Biochemist: The problem at this site is that one small surface asks for several kinds of chemistry at once. An exposed tryptophan wants something broad against it, acidic groups lie close by, and a polar stretch leads to a lone greasy isoleucine. The target is a thioredoxin domain-containing protein from Alphaproteobacteria, and the binder is a small helical protein loaded with lysine. How do its side chains share out that surface?

Target sequence: MNRRLFLSTASALLLTLSAGPIAIAAEDLVPGFNEAAAAGVPVLVHVTAPWCEVCQAQKPVVAKLVGNGDFASMKKFEVDYDSQKDVLQKLRVQSQSTMVLFKNGKEIDRSIGVSDPGEIEAFLRKAL
Starting binder sequence: QRRIIEIKIQITSKMIEIIDKKVYKIEKKSGKKSKKAKKKIKKLKKILKILFAIRKILLKLLN

Structure prediction before any mutation:
Amino acid sequence: MNRRLFLSTASALLLTLSAGPIAIAAEDLVPGFNEAAAAGVPVLVHVTAPWCEVCQAQKPVVAKLVGNGDFASMKKFEVDYDSQKDVLQKLRVQSQSTMVLFKNGKEIDRSIGVSDPGEIEAFLRKAL
Amino acid sequence: QRRIIEIKIQITSKMIEIIDKKVYKIEKKSGKKSKKAKKKIKKLKKILKILFAIRKILLKLLN
Repeated sequence: MNRRLFLSTASALLLTLSAGPIAIAAEDLVPGFNEAAAAGVPVLVHVTAPWCEVCQAQKPVVAKLVGNGDFASMKKFEVDYDSQKDVLQKLRVQSQSTMVLFKNGKEIDRSIGVSDPGEIEAFLRKAL
Repeated sequence: QRRIIEIKIQITSKMIEIIDKKVYKIEKKSGKKSKKAKKKIKKLKKILKILFAIRKILLKLLN
């Protein structure tokens, strides 16, 4: 039995079969994201940096709304613009102050640079 | 047209990042007491205001 023939046929078949479905199920965007999506709760991903003036204006408004009142079930994940570039690439986020909104595990909208409290609330309400 | 608008948003956002970082560095080095630092920050924040307005218009053009 020829070892070269056995190895070449097995390698080609394994490469094609392993590329697809298992990789999709395993990867978490950030710790806890898949759990929140499975629970069916609305999710906000907020991309911030300490040097970002708009981000500093957004944070207290988001903190007041998320987890309270109509947004009681909403889960927030903060992503650091400088240290979590891999997460930004997966989200295709290119700017600090970006908010990405998810419903039932699927992205429904995003915004960049919105800091008005009424506009932030209106944006978050899209996931309700 | 749409690709051109997207490129302009990326450039404007990068300019905002650069100026945001510059303001942050000045505030960190000088604190809030320096009259010279406050004047420089005020000029930089005027530029930021213009860039925020430009980006807001560009984002509306994408729908």

Structural biologist: Two binder helices do the work. In helix 1, Glu17, Asp20, Lys21 and Tyr24 gather around the target's Trp51, with Gln10 reaching the target's Gln94. In helix 2, Lys45 faces the target's Glu53, Phe52 covers its Val54, and Arg55 and Leu59 meet its Ser95 and Ile112. The binding labels come from interface scores on predicted structures, so shapes and outcomes alike are computed, not measured.

Biochemist: Round one joins two mutations in helix 1, D20Q and K22M. Asp20 rests on the target's Trp51 but sits near Glu53, which has the same negative charge. Lys22 has no lasting contact with the target. What happens?

Structural biologist: The double mutant comes out behind in the prediction, so the parent sequence stays. Gln20 still covers Trp51 and now hydrogen-bonds to the backbone of Glu53, while Met22 touches nothing steadily. The contacts don't explain the loss, and the pair can't tell us which mutation causes it.

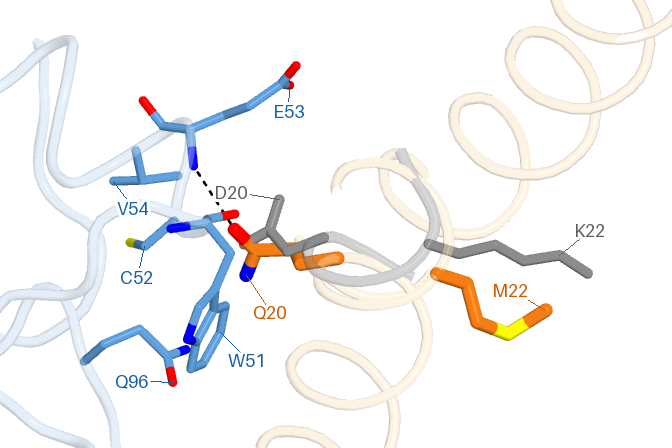
Close-up of D20Q and K22M, with the old side chains in gray, the new ones in orange and target residues including Trp51, Glu53 and Gln96 in blue. Throughout, dashed lines are the polar contacts of just the one model drawn; the text counts only contacts that most of the models share.

Biochemist: Next, S13M and N63Q. Ser13, in helix 1, only grazes the target's Ser95, and Asn63, in the loop at the binder's end, reaches nothing. Does a larger side chain at 13 pay off?

Structural biologist: By the score there is practically no difference, and the parent sequence is kept. Met13 does lie against Gln94, Ser95 and Ile112, but Gln10 loses its hydrogen bond to Gln94. Perhaps a greasy side chain gains little beside polar neighbors.

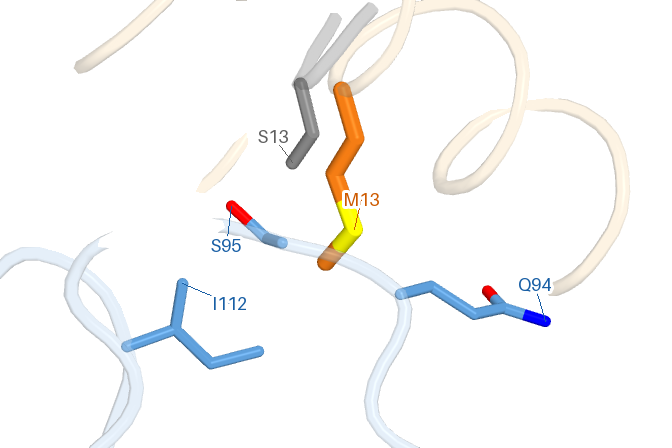
Close-up of S13M beside the target's Gln94, Ser95 and Ile112.

Biochemist: Round three pairs E17F in helix 1 with K45Y in helix 2. Glu17 lies against the target's Trp51 and Tyr81 and hydrogen-bonds with Tyr81. Lys45 covers Glu53 and forms a salt bridge with it. Could two aromatics replace two charges?

Structural biologist: The modelled interface deteriorates badly, and the parent sequence remains. The prediction no longer places the binder with any confidence, so there are no new contacts to read. Phe17 can't make the hydrogen bond to Tyr81, which may contribute, but the two mutations aren't separated here.

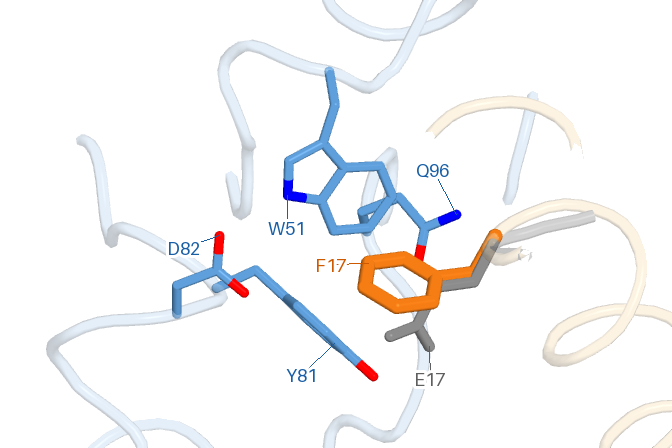
Close-up of E17F, the variant laid onto the earlier design's pose, with the target's Trp51, Tyr81, Asp82 and Gln96.

Biochemist: Now D20Q returns, this time with R55L. Asp20 again starts on Trp51, near Glu53. Arg55, in helix 2, hydrogen-bonds with the target's Ser95 and lies against Ile112. Leucine would suit the isoleucine, wouldn't it?

Structural biologist: The pair is predicted to bind far more weakly, and it is not carried forward. The binder's placement becomes uncertain, leaving neither new residue with a dependable contact. Leucine cannot hydrogen-bond with Ser95, a plausible part of the loss, though D20Q may share the blame.

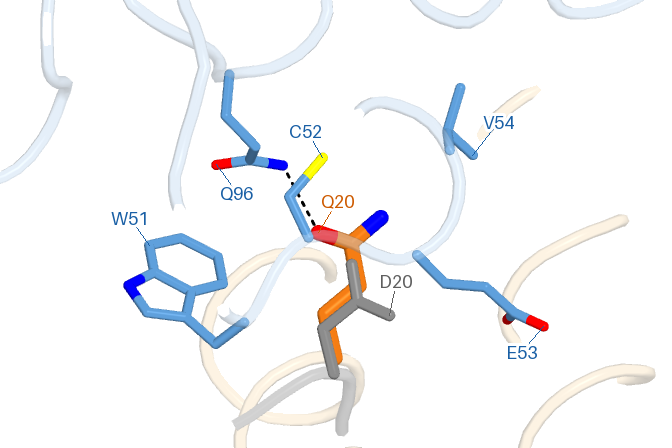
Close-up of D20Q, with target residues including Trp51, Glu53 and Gln96.

Biochemist: Round five is a single mutation, V23I, in helix 1. Val23 has no steady partner on the target. Does one extra carbon matter?

Structural biologist: The prediction hardly moves, so the parent sequence stands. Ile23 has no steady partner either, which fits a small change between two greasy side chains away from the contact surface.

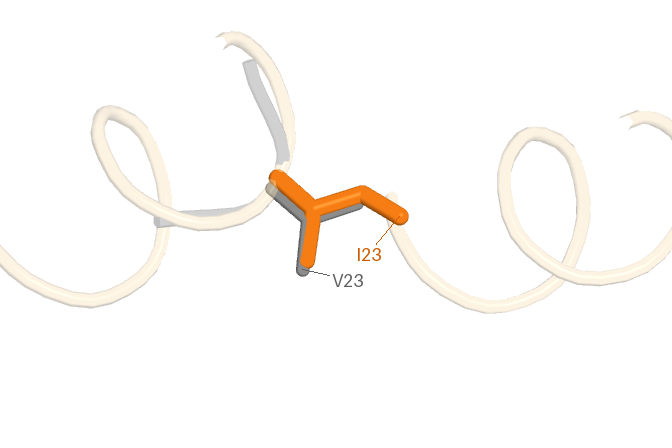
Close-up of V23I, where no target residue is close enough to be drawn.

Biochemist: Then E17W and K21M together, one turn apart in helix 1. Glu17 holds Trp51 and Tyr81, and Lys21 lies along Trp51. Would a tryptophan and a methionine grip that aromatic patch better?

Structural biologist: This variant is inferior by a wide margin, and the parent sequence is retained. The binder shifts to a different pose: Trp17 now lies against the target's Tyr81, Lys85, Leu88, Gln89 and Gln94, and Met21 against Lys85. Both have left Trp51. Tryptophan may simply be too large for glutamate's place, but the pair leaves that open.

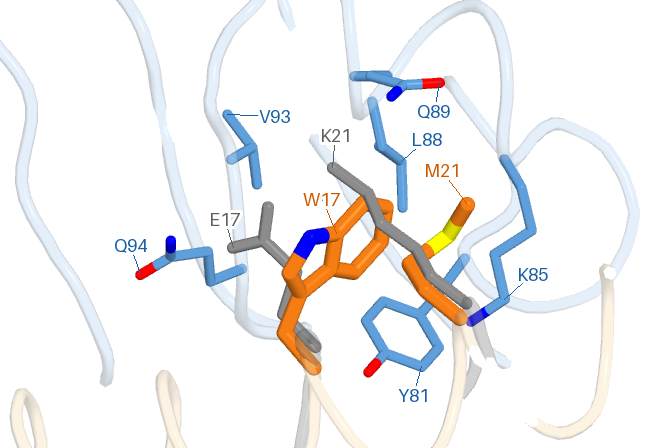
Close-up of E17W and K21M, the old binder laid onto the new pose, with target residues including Tyr81, Lys85, Leu88 and Gln94.

Biochemist: Round seven is R55K alone. Arg55 has its hydrogen bond to Ser95 and its contact with Ile112. Lysine keeps the positive charge, so is that enough?

Structural biologist: The modelled interface deteriorates sharply, and Arg55 stays in the parent sequence. Lys55 only skims Gln94, Ser95 and Ile112, with no hydrogen bond to Ser95, and Gln10 loses Gln94 as well. The likely reading is that arginine's larger, flatter end group matters here, and not charge alone.

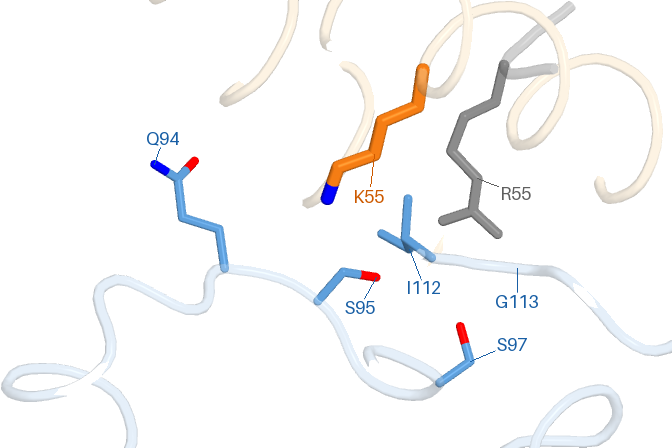
Close-up of R55K, with target residues including Gln94, Ser95 and Ile112.

Biochemist: Now a gentler pair, E17Q and K21R. The starting contacts are the ones we know: Glu17 with Trp51 and Tyr81, Lys21 on Trp51. Each new residue resembles the old one. How does it fare?

Structural biologist: It comes out behind in the prediction, so neither mutation is kept. Yet Gln17 holds on to both aromatics and the hydrogen bond to Tyr81, and Arg21 stays on Trp51 while adding a salt bridge with the target's Asp82. On contacts alone this should look fine, and they offer no explanation.

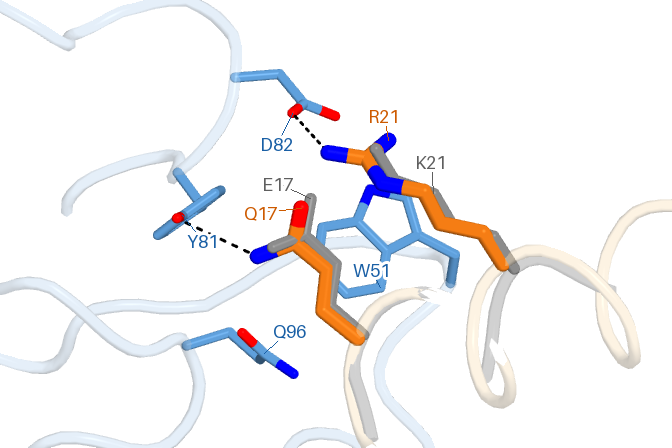
Close-up of E17Q and K21R, with the target's Trp51, Tyr81, Asp82 and Gln96.

Biochemist: Round nine takes Lys21 alone and reverses its charge: K21E. The lysine lies on Trp51, with the target's Asp82 in the neighborhood. What follows?

Structural biologist: A heavy predicted loss of binding, and the parent sequence is unchanged. The model gives no trustworthy placement for Glu21. A negative side chain near Asp82 probably meets repulsion, and here no second mutation clouds the result.

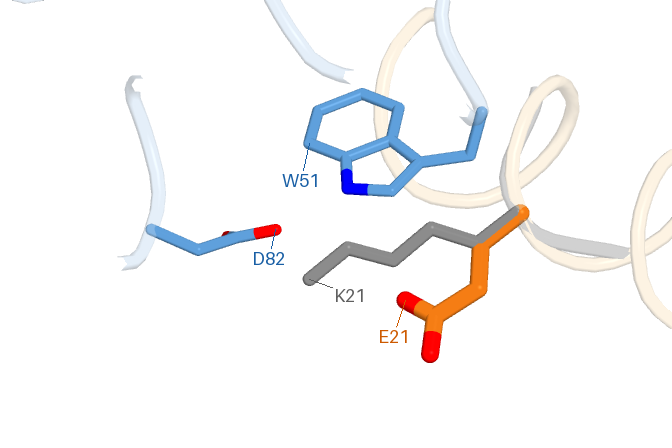
Close-up of K21E, the variant laid onto the earlier design's pose, with the target's Trp51 and Asp82.

Biochemist: Next come two charge reversals in helix 1, R3E and E27K. Neither Arg3, near the start of the helix, nor Glu27, near its far end, has a steady contact. Can they matter?

Structural biologist: The double mutant is superior by the score and becomes the new parent sequence. Glu3 still touches nothing, while Lys27 comes lightly within reach of the target's Glu53. Trading a negative charge for a positive one near that acid is a sensible explanation, but the two mutations were never tested apart.

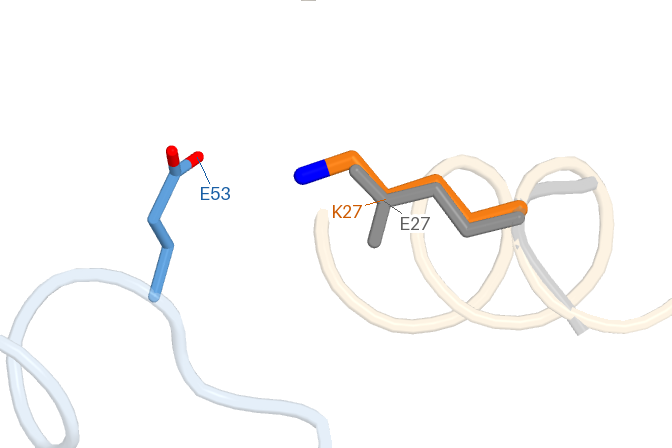
Close-up of E27K beside the target's Glu53.

Biochemist: On that new parent sequence, S13M comes back, paired with K45R. Ser13 brushes Ser95, and Lys45 has its salt bridge with Glu53. Is arginine a safe swap for lysine here?

Structural biologist: The pair is predicted to bind much more weakly, so it is dropped. Arg45 keeps the salt bridge, and Met13 lies against Ser95 and Ile112. Elsewhere, though, Gln10 leaves Gln94, Leu59 leaves Ile112, and Arg55 exchanges its bond to Ser95 for one to the backbone of Ile112. Methionine may be crowding its neighbors, but that is only a guess from a pair.

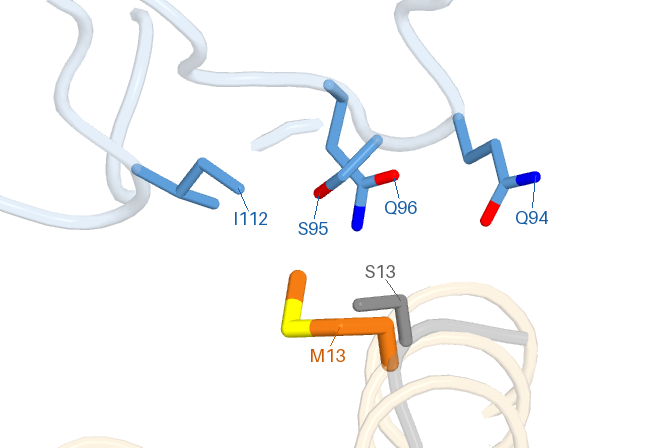
Close-up of S13M, with the target's Gln94, Ser95, Gln96 and Ile112.

Biochemist: Round twelve tries K45Y by itself. That gives up the salt bridge between Lys45 and Glu53 for an uncharged ring. Which way does it go?

Structural biologist: The modelled interface improves, and Tyr45 enters the parent sequence. It hydrogen-bonds with Glu53 and lies against it, and Asp20 gains a hydrogen bond to the target's Gln96. Tyrosine's hydroxyl can probably satisfy the acid without a full charge. The heavy loss in round three therefore needn't be blamed on K45Y, although the parent sequence was different then.

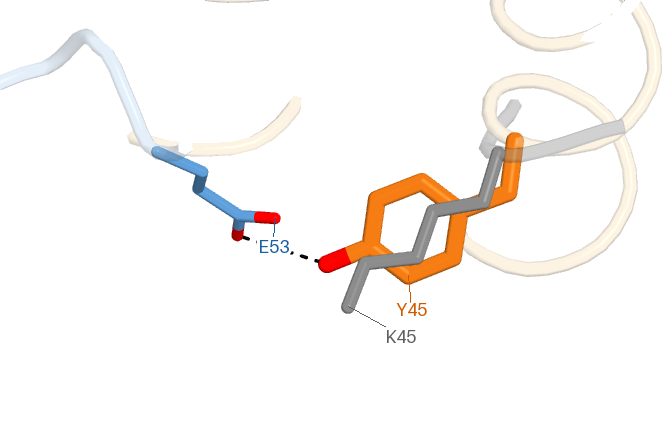
Close-up of K45Y beside the target's Glu53.

Biochemist: Now E17T and Y24V, both in helix 1. Glu17 still holds Trp51 and Tyr81, and Tyr24 covers the target's Pro50 and Trp51. Can smaller side chains do the job?

Structural biologist: They fall far behind in the prediction, and the parent sequence holds. The binder is no longer confidently placed, so no contacts can be compared. Both mutations remove bulk from around Trp51, a likely weakness, but we can't divide the loss between them.

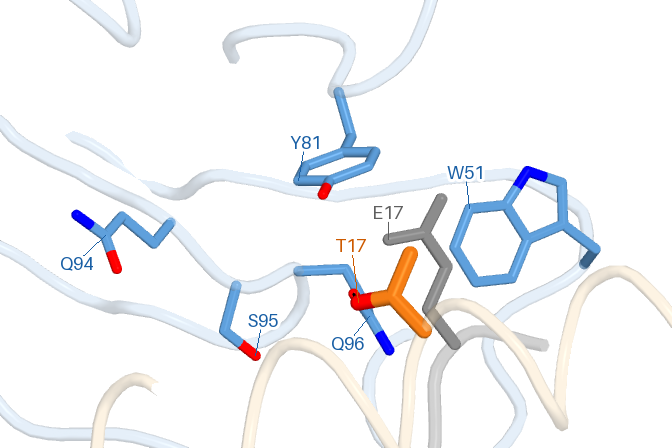
Close-up of E17T, with target residues including Trp51, Tyr81 and Gln96.

Biochemist: Round fourteen shortens one side chain in each helix, D20S and L59V. Asp20 lies on Trp51 and hydrogen-bonds with Gln96. Leu59 sits against Ile112. Your verdict?

Structural biologist: Predicted binding is weaker, and neither change is adopted. Ser20 keeps Trp51 but loses the bond to Gln96, and Val59 has no steady contact with Ile112. Valine is probably too short to cover the isoleucine, though either mutation could be responsible.

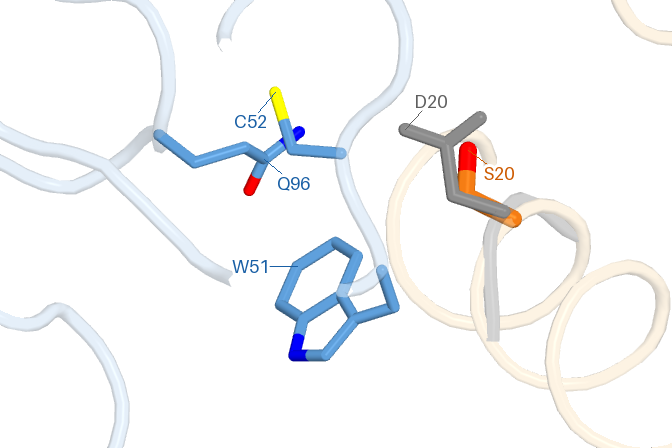
Close-up of D20S, with the target's Trp51, Cys52 and Gln96.

Biochemist: Position 59 comes up again, now as L59Y, together with S13N. Leu59 covers Ile112, and Ser13 just meets Ser95. What do a bigger ring and a polar amide bring?

Structural biologist: The pair comes out ahead in the prediction and becomes the parent sequence. Asn13 hydrogen-bonds with Gln94, and Tyr59 stays against Ile112. There is a price: Gln10 gives up Gln94 and Tyr24 leaves Pro50. An amide suits the polar Gln94, and an aromatic ring can cover an isoleucine, but the credit belongs to the pair.

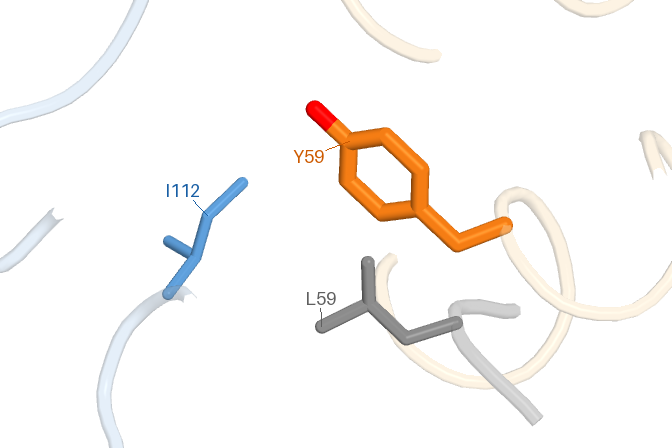
Close-up of L59Y beside the target's Ile112.

Biochemist: Round sixteen finally tests D20Q alone. Asp20 has Trp51 and the hydrogen bond to Gln96. Does the amide hold both?

Structural biologist: It does, and still the variant is far inferior by the score, so Asp20 remains. Gln20 shows the same two contacts as the aspartate, so they can't account for the drop. Losing the negative charge may matter, but the model doesn't show how.

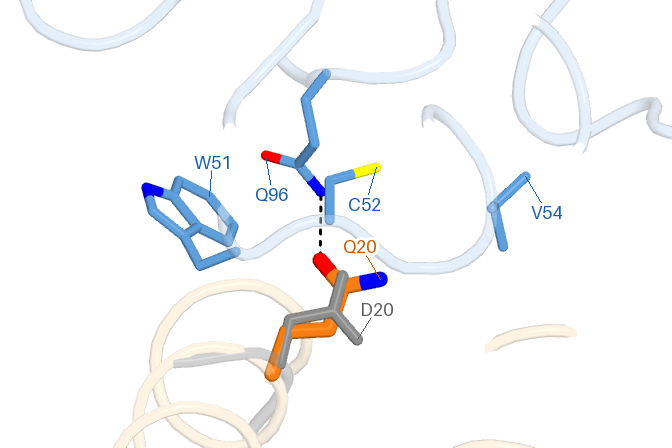
Close-up of D20Q, with target residues including Trp51, Val54 and Gln96.

Biochemist: Then Y45R alone, exchanging Tyr45, with its hydrogen bond and close contact to Glu53, for a positive charge. Better or worse?

Structural biologist: Neither, as far as the prediction can tell, and the parent sequence keeps its tyrosine. Arg45 forms a salt bridge with Glu53. The acid apparently accepts either a hydrogen-bonding ring or an opposite charge.

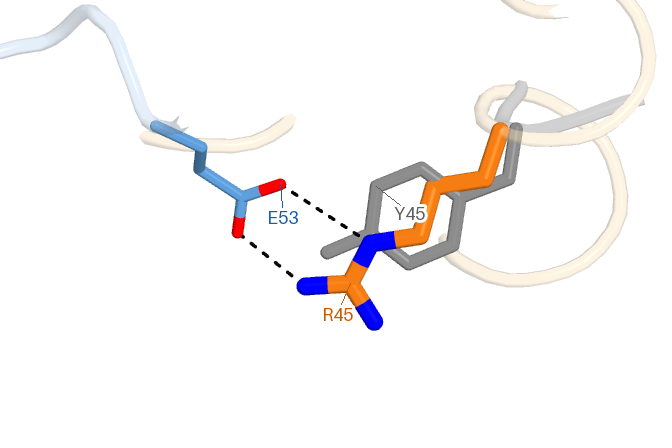
Close-up of Y45R beside the target's Glu53.

Biochemist: Round eighteen combines N13M with V23I. Asn13 hydrogen-bonds with Gln94, and Val23 now lightly meets Glu53. Does methionine do better from this parent sequence?

Structural biologist: The modelled interface deteriorates, and the parent sequence stays. Met13 covers Gln94 and Ser95 without the hydrogen bond, Ile23 has no steady contact, and Arg55 loses its bond to Ser95. Swapping an amide for a greasy side chain among polar residues is the likelier culprit, since V23I made no difference alone in the starting sequence.

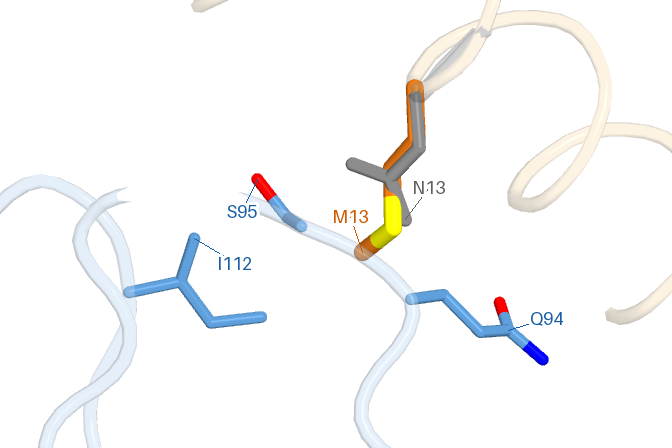
Close-up of N13M, with the target's Gln94, Ser95 and Ile112.

Biochemist: The last round sets N13M beside Y45R. Asn13 has Gln94, and Tyr45 has Glu53. What does the pair do?

Structural biologist: It is predicted to bind far more weakly and is rejected. Met13 again covers Gln94 and Ser95, Arg45 again pairs with Glu53, and Arg55 again loses Ser95. Because Y45R alone was neutral in this same parent sequence, suspicion falls on methionine, or on how the two combine.

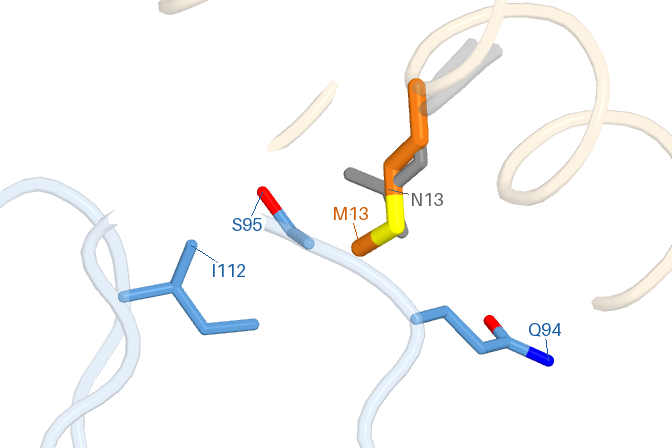
Close-up of N13M, with the target's Gln94, Ser95 and Ile112.

Biochemist: So the best design is the parent sequence from round fifteen, carrying R3E, S13N, E27K, K45Y and L59Y.

Final binder sequence: QREIIEIKIQITNKMIEIIDKKVYKIKKKSGKKSKKAKKKIKKLYKILKILFAIRKILYKLLN

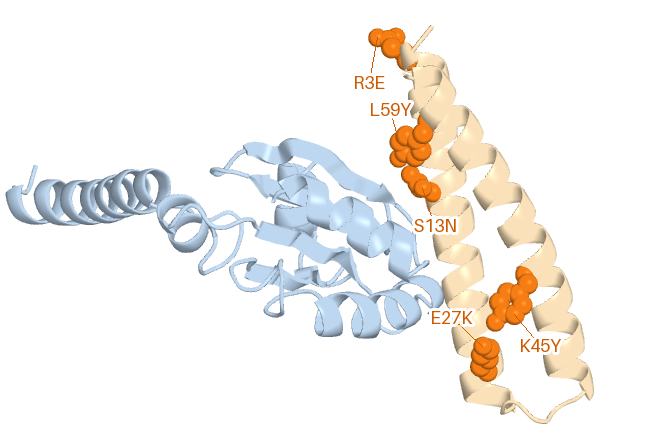
The whole final complex, with the target in pale blue, the binder in pale orange and the side chains that differ from the start as orange spheres.

Structural biologist: Yes. It is predicted to bind much more tightly than the starting design, with a confidently modelled interface. Whether it binds in reality is unknown.

Biochemist: What, then, does this target want from a binder?

Structural biologist: Around Trp51, the predictions favor keeping Glu17, Asp20, Lys21 and Tyr24. Asp20 and Lys21 have the firmest support, since D20Q and K21E each cost a lot alone. Lys21 also ends up in a salt bridge with Asp82, so a negative charge there is best avoided. Every replacement at 17 lost, but always with a partner, and Tyr24 was tested only once, also in a pair.

Biochemist: And the acid, the polar stretch and the isoleucine?

Structural biologist: For Glu53, they favor a tyrosine at 45, with arginine about equal in the final background, and probably a lysine at 27, which forms a salt bridge there in the final model. For Ser95 and Ile112, keep Arg55, because even lysine fails there. Position 13 seems to want a small polar residue such as asparagine facing Gln94; methionine never helped, though it was never tried alone. At 59, tyrosine over Ile112 looks better than leucine, and valine looks too short, again judging from pairs. And a contact list is not a verdict: Gln20 kept its contacts and still lost heavily.